# A nanobody against ribosomal protein bS6

The starting design was a 112-residue nanobody directed at bS6, a protein of the small ribosomal subunit, from Herpetosiphonaceae.

Target sequence: MFHVGENIVRAYEMMTVLRPDLGGEEELNTTIETIQGYIKAQGGEVASTEQGAPWGRRKLAYPIDDYTEGFYFLTHFTLNADRVTEVERHLKLAPQILRYLLIRDETKR

Starting nanobody: EVQLVESGGGLVQAGGSLRLSCVASGITRGLYFAAWYRQPPGNERDWVATIFGDIPFYADSVKGRFTVSRDNAKNTLYLQMNSLEPEDTATYYCWDRRRQIWGQGTLVTVSS

Residues are numbered sequentially along each chain, not by an antibody convention. All structures and outcomes here were computed, and none came from an assay.

The nanobody sat against the target's strands and adjoining loops. Its Phe33, Phe52, Ile55 and Phe57 covered a largely nonpolar patch around the target's Met15, Trp55 and Leu74, while its Trp47 and Thr50 rested on target Pro54. The binder's Arg29, Arg97 and Arg98 formed salt bridges with the target's Glu106, Glu50 and Asp105, respectively. Each candidate was compared with its parent sequence, the best design up to that point.

## 1. Binder positions 57 and 97

This candidate changed phenylalanine 57 to aspartate in CDR2 and arginine 97 to leucine in CDR3. Of the two, parent and candidate, the better predicted binder was the parent.

Phe57 had lain against the target's Met15, Pro54, Trp55, Arg58 and Tyr72, and Arg97 had paired with target Glu50. The candidate could not be placed reliably. Aspartate is poorly suited to nonpolar packing and leucine cannot form a salt bridge, so either substitution may have been responsible.

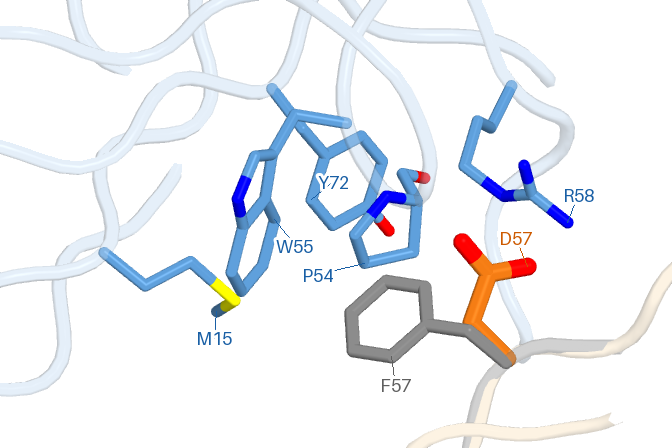
Phenylalanine 57 to aspartate, laid onto the parent's pose, with the old side chain gray, the new one orange and target residues including Pro54, Trp55 and Tyr72 blue. Throughout, dashed lines are the polar contacts of just the one model drawn; some don't hold up in repeat predictions, and the text doesn't count them.

## 2. Binder positions 33 and 98

The binder with phenylalanine 33 to tyrosine in CDR1 and arginine 98 to phenylalanine in CDR3 was expected to bind about as avidly as the parent sequence.

Tyr33 kept the old ring's contacts with the target's Glu13, Trp55 and Leu74. Phe98 gave up arginine's salt bridge to target Asp105 and hydrogen bond to the backbone of target Arg104, and instead leaned on the target's Glu13, Ile103 and Asp105. New packing may have offset the lost polar bonds.

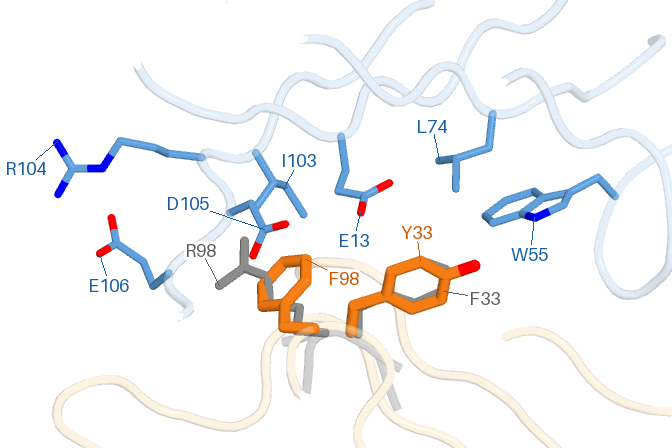
Arginine 98 to phenylalanine and phenylalanine 33 to tyrosine, with the target's Glu13, Trp55, Ile103 and Asp105.

## 3. Binder positions 33 and 97

The candidate carrying phenylalanine 33 to leucine and arginine 97 to alanine was likely, by prediction, to bind less avidly than the parent sequence.

No dependable pose emerged. Leucine replaced the flat ring beside target Trp55 with a branched chain, while alanine had neither the reach nor the charge to engage target Glu50. Their separate costs could not be determined.

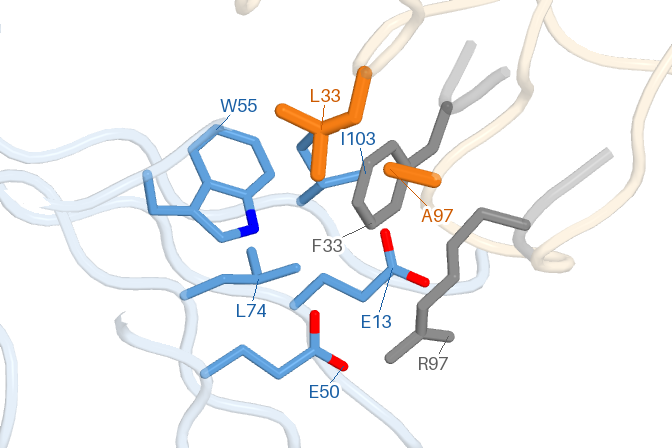
Phenylalanine 33 to leucine and arginine 97 to alanine, with the target's Glu13, Glu50, Trp55 and Leu74.

## 4. Binder positions 29 and 52

Next came arginine 29 to histidine in CDR1 and phenylalanine 52 to methionine in CDR2. Between this candidate and its parent, the prediction favored the parent.

Phe52 had nestled among the target's Glu13, Met15, Trp55, Leu74, Leu101 and Ile103, a site that flexible methionine might fill less well. Histidine, short and mostly neutral, was an unlikely partner for target Glu106. The candidate's placement was too uncertain to check either idea.

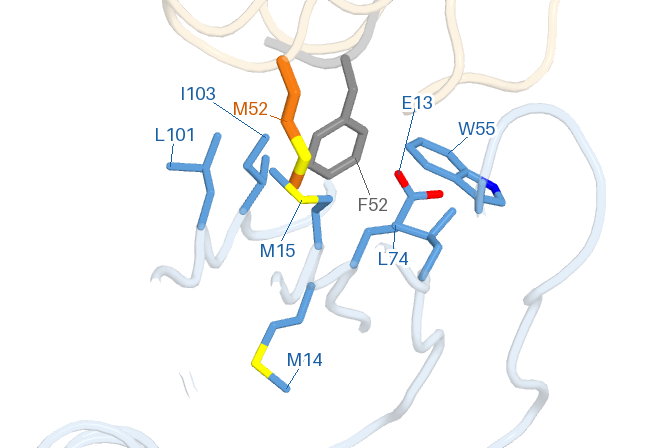
Phenylalanine 52 to methionine, among the target's Met15, Trp55, Leu74, Leu101 and Ile103.

## 5. Binder positions 27 and 33

With isoleucine 27 to threonine and phenylalanine 33 to isoleucine, both in CDR1, the binder was expected to hold the target less avidly than the parent sequence did.

The complex did not settle into a convincing arrangement. Ile27 had made no steady target contact, so suspicion fell on position 33, where branched isoleucine may have fitted poorly beside the target's Glu13 and Trp55. Thr27 could also have altered the loop's shape.

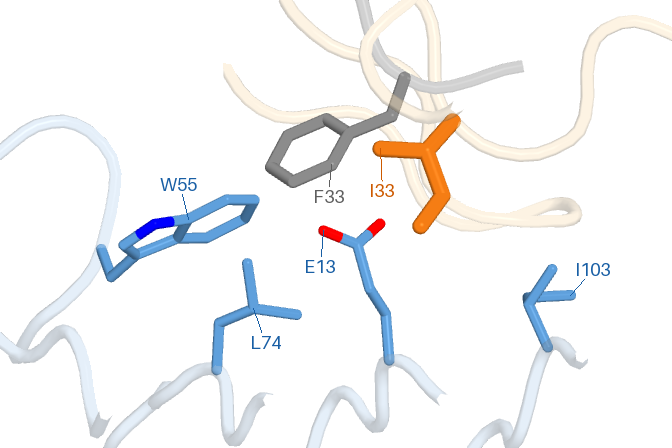
Phenylalanine 33 to isoleucine, with the target's Glu13, Trp55, Leu74 and Ile103.

## 6. Binder positions 57 and 97

The candidate combining phenylalanine 57 to aspartate with arginine 97 to glutamate was predicted to bind less avidly than the parent sequence.

Its orientation on the target was unresolved. Besides losing the ring at 57, it reversed the charge facing target Glu50, plausibly turning attraction into repulsion.

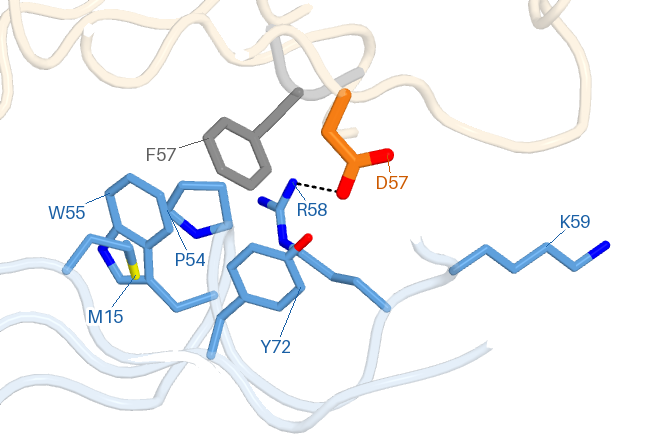
Phenylalanine 57 to aspartate, with the target's Met15, Pro54, Trp55, Arg58 and Tyr72.

## 7. Binder positions 29 and 57

Here arginine 29 to lysine accompanied phenylalanine 57 to aspartate. Of the two sequences, the parent was the better predicted binder.

Again there was no trustworthy pose, although Arg97 was intact and lysine preserved a positive charge for target Glu106. Asp57 was common to three weaker candidates, suggesting that a carboxylate was unwelcome beside the target's Pro54 and Trp55, though it was never tested alone.

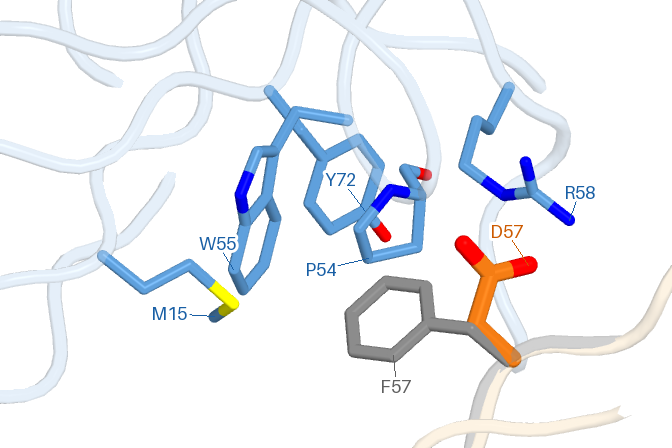
Phenylalanine 57 to aspartate, laid onto the parent's pose near the target's Pro54, Trp55 and Tyr72.

## 8. Binder positions 55 and 58

The binder with isoleucine 55 to leucine and tyrosine 58 to aspartate, both in CDR2, was expected to bind more avidly than the parent sequence.

Ile55 had touched only target Met15, whereas leucine, branching farther from the backbone, also reached the target's Arg99 and Leu101. Asp58 retained tyrosine's backbone hydrogen bond to target Arg58 and added a salt bridge with it. The binder's framework Trp47 also gained contact with target Ala53. Wider packing and charge pairing may both have helped, and this candidate became the parent.

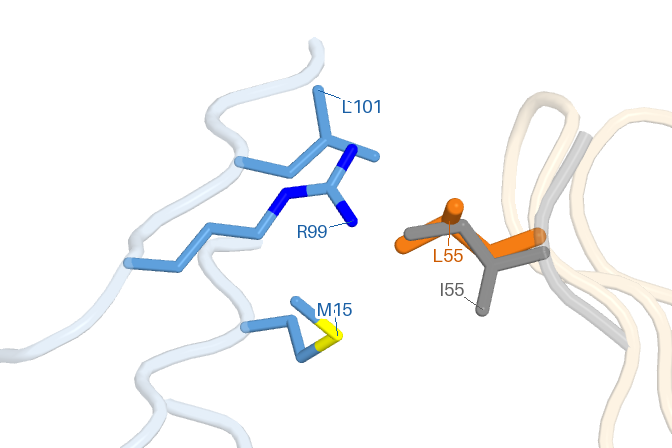
Isoleucine 55 to leucine, with the target's Met15, Arg99 and Leu101.

## 9. Binder positions 33 and 57

The candidate carrying phenylalanine 33 to asparagine and phenylalanine 57 to leucine was likely, by prediction, to bind more avidly than its parent.

Asn33 left the target's Trp55 and Leu74 but stayed against target Glu13 and hydrogen-bonded to it, as phenylalanine's ring could not. Leu57 kept only target Trp55 from the earlier packing. Elsewhere, the binder's Arg97 gained a hydrogen bond to target His76, and its Asp58 lost the salt bridge. The new hydrogen bonds may have outweighed these losses. Both substitutions were carried forward.

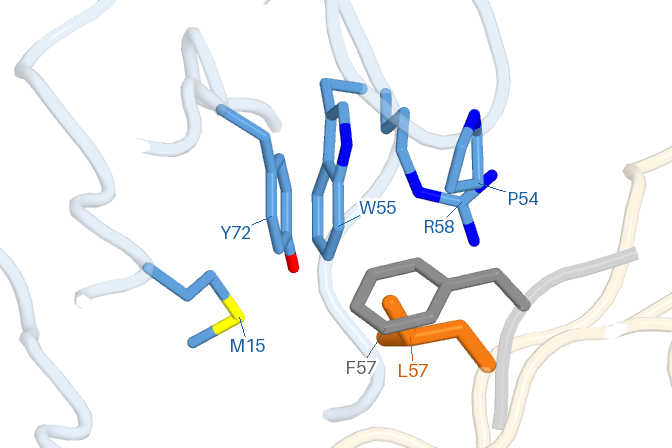
Phenylalanine 57 to leucine, with the target's Pro54, Trp55, Arg58 and Tyr72.

## 10. Binder positions 29 and 50

This candidate changed arginine 29 to phenylalanine and, in CDR2, threonine 50 to alanine. Of the two, the parent was by far the better predicted binder.

The candidate lacked a credible docking position. Phenylalanine could not replace the salt bridge to target Glu106, and alanine offered less surface than threonine to target Pro54. Either loss could have mattered.

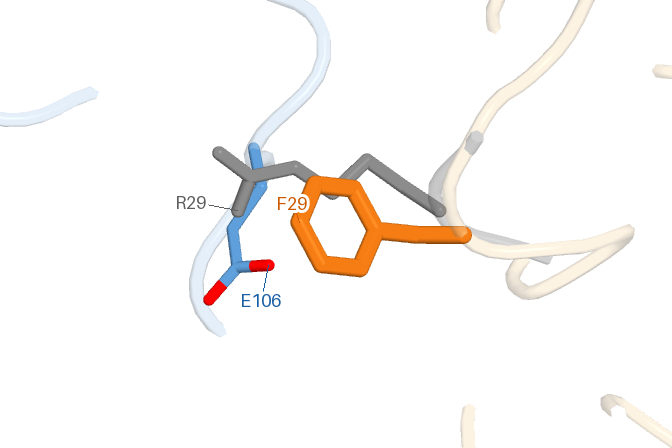
Arginine 29 to phenylalanine, laid onto the parent's pose beside target Glu106.

## 11. Binder positions 52 and 97

The binder with phenylalanine 52 to arginine and arginine 97 to histidine was expected to bind far less avidly than the parent sequence.

No reliable complex was obtained. Arginine brought a charge to the mostly nonpolar site around the target's Met15, Leu74 and Leu101, while histidine was probably too short and too weakly charged to maintain Arg97's bonds with the target's Glu50 and His76.

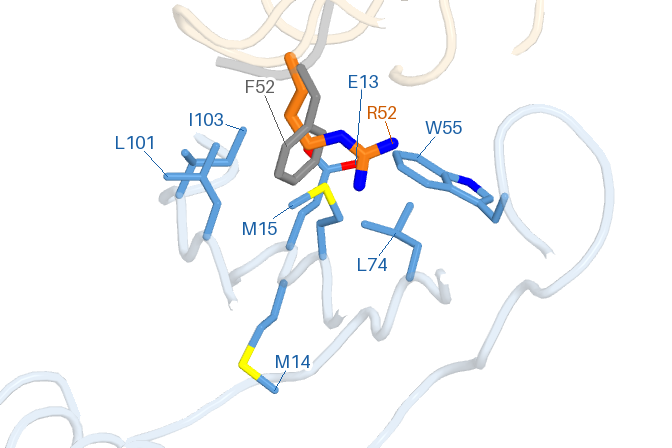
Phenylalanine 52 to arginine, laid onto the parent's pose among the target's Met15, Trp55, Leu74 and Leu101.

## 12. Binder positions 52 and 98

The candidate with phenylalanine 52 to tyrosine and arginine 98 to lysine was predicted to bind far less avidly than its parent.

Both substitutions were conservative, yet the pose became uncertain. Tyrosine's hydroxyl may have crowded the Phe52 site. In this parent, Arg98 bridged the target's Glu13 and Asp105 and hydrogen-bonded to the backbone of target Arg104, a network that lysine's single amino group might not sustain.

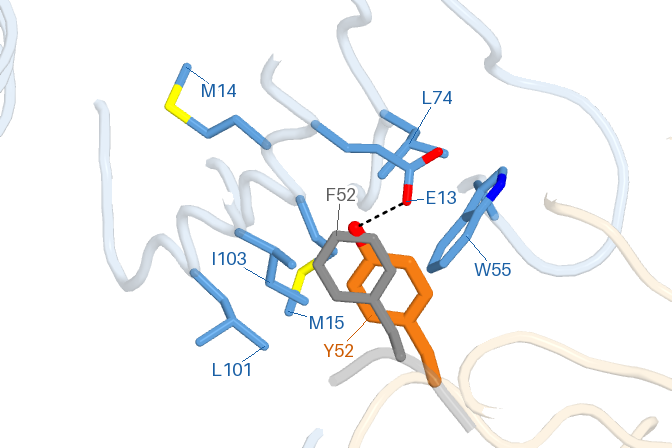
Phenylalanine 52 to tyrosine, with the target's Glu13, Met15, Trp55, Leu74 and Ile103.

## 13. Binder positions 57, 58 and 98

This candidate combined leucine 57 to glycine, aspartate 58 to arginine and arginine 98 to tyrosine. The prediction strongly favored the parent over the candidate.

Glycine left no side chain for target Trp55, the new arginine put a like charge near target Arg58, and tyrosine could not form Arg98's salt bridges. Without a firm pose, blame could not be assigned, particularly since an aromatic residue at 98 had been tolerated in candidate 2.

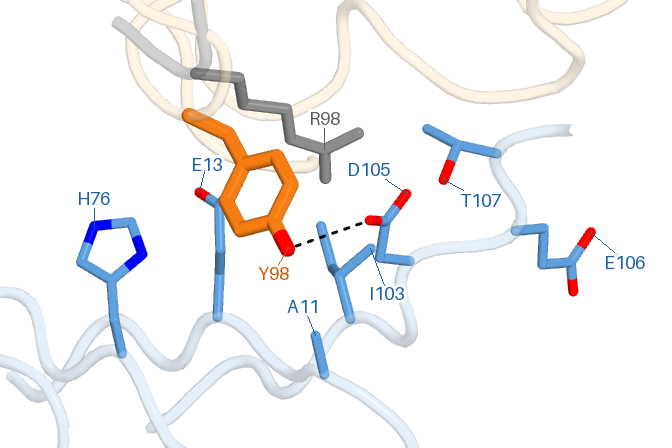
Arginine 98 to tyrosine, with the target's Glu13, Ile103, Asp105 and Thr107.

## 14. Binder positions 33 and 57

With asparagine 33 to serine and leucine 57 to valine, the binder was expected to bind far less avidly than the parent sequence.

Its placement was doubtful. Both side chains had been shortened, so serine may have fallen short of target Glu13, and valine of target Trp55.

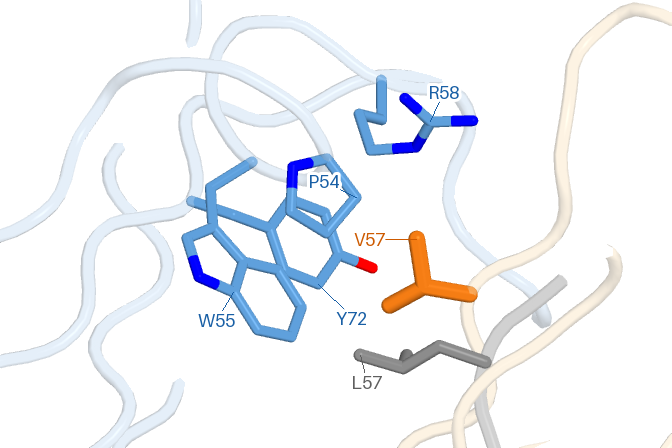
Leucine 57 to valine, with the target's Pro54, Trp55, Arg58 and Tyr72.

## 15. Binder positions 50 and 52

The candidate carrying threonine 50 to glycine and phenylalanine 52 to leucine was likely, by prediction, to bind far less avidly than its parent.

No binding mode stood out. Glycine removed the side chain that had met target Pro54, and leucine probably underfilled the space between the target's Met15, Trp55 and Leu74. Nonpolar character alone may not have sufficed at 52.

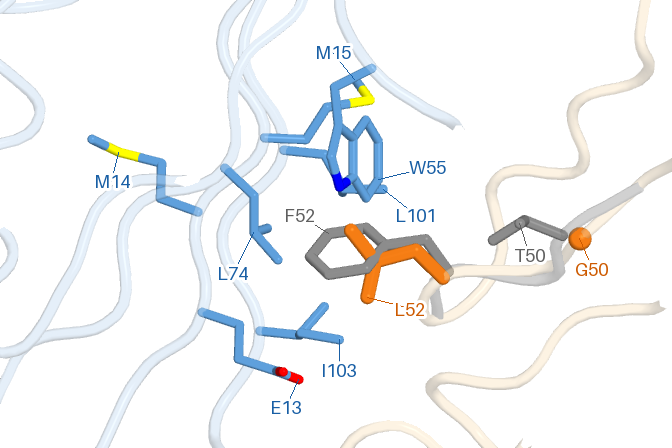
Phenylalanine 52 to leucine and threonine 50 to glycine, laid onto the parent's pose with the target's Met15, Trp55, Leu74 and Ile103.

## 16. Binder positions 32, 34 and 57

This candidate joined tyrosine 32 to valine and alanine 34 to methionine, both in CDR1, with leucine 57 to phenylalanine. Of the two, candidate and parent, the better predicted binder was the candidate.

Val32 sat against target Ile103, which tyrosine had only grazed. Phe57 kept target Trp55 and recovered the target's Pro54, Arg58 and Tyr72. Asn33 lost its packing on target Glu13 but kept the hydrogen bond. Met34, like alanine, made no steady target contact, so the contacts did not reveal its role. Broader packing plausibly explained the gain, and all three substitutions were kept.

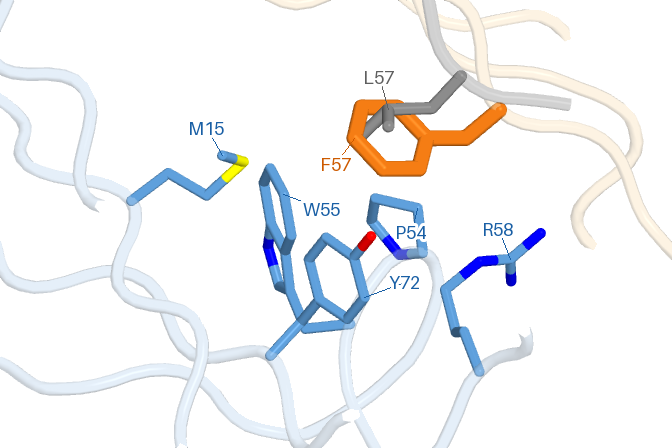
Leucine 57 to phenylalanine, with the target's Pro54, Trp55, Arg58 and Tyr72.

## What the target wants from a binder

Candidate 16 was the best design overall, with a confidently modelled interface and a predicted binding far better than the starting design's. It differed from the start by Val32, Asn33, Met34, Leu55 and Asp58.

Final nanobody: EVQLVESGGGLVQAGGSLRLSCVASGITRGLVNMAWYRQPPGNERDWVATIFGDLPFDADSVKGRFTVSRDNAKNTLYLQMNSLEPEDTATYYCWDRRRQIWGQGTLVTVSS

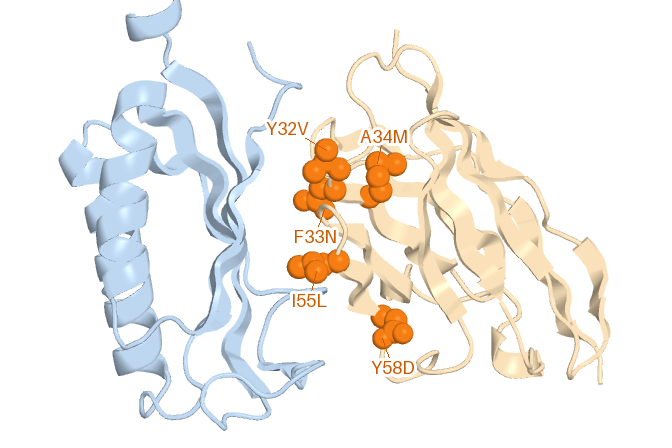
The whole final complex, with the target pale blue, the binder pale orange and side chains that differ from the start as orange spheres.

Because substitutions always came in groups, the preferences of individual positions remained inferences. The predictions favored a nonpolar center: binder Phe52 among the target's Met15, Trp55, Leu74, Leu101 and Ile103, and binder Phe57 against the target's Pro54, Trp55 and Tyr72, where leucine was also tolerated. The binder's Leu55, Val32, Thr50 and Trp47 extended that surface.

Around it, they favored polar partners: Asn33 for target Glu13, Arg29 for target Glu106, Arg97 for the target's Glu50 and His76, and Arg98 for the target's Glu13 and Asp105, although phenylalanine at 98 was accepted in the starting background. Binder Asp58 kept its backbone hydrogen bond to target Arg58, but its salt bridge did not persist.

The predictions disfavored every candidate that replaced the binder's Phe52, Arg97 or Arg29, or shrank its Thr50. They also argued against aspartate, glycine or valine at 57, leucine, isoleucine or serine at 33, and a positive charge at 58.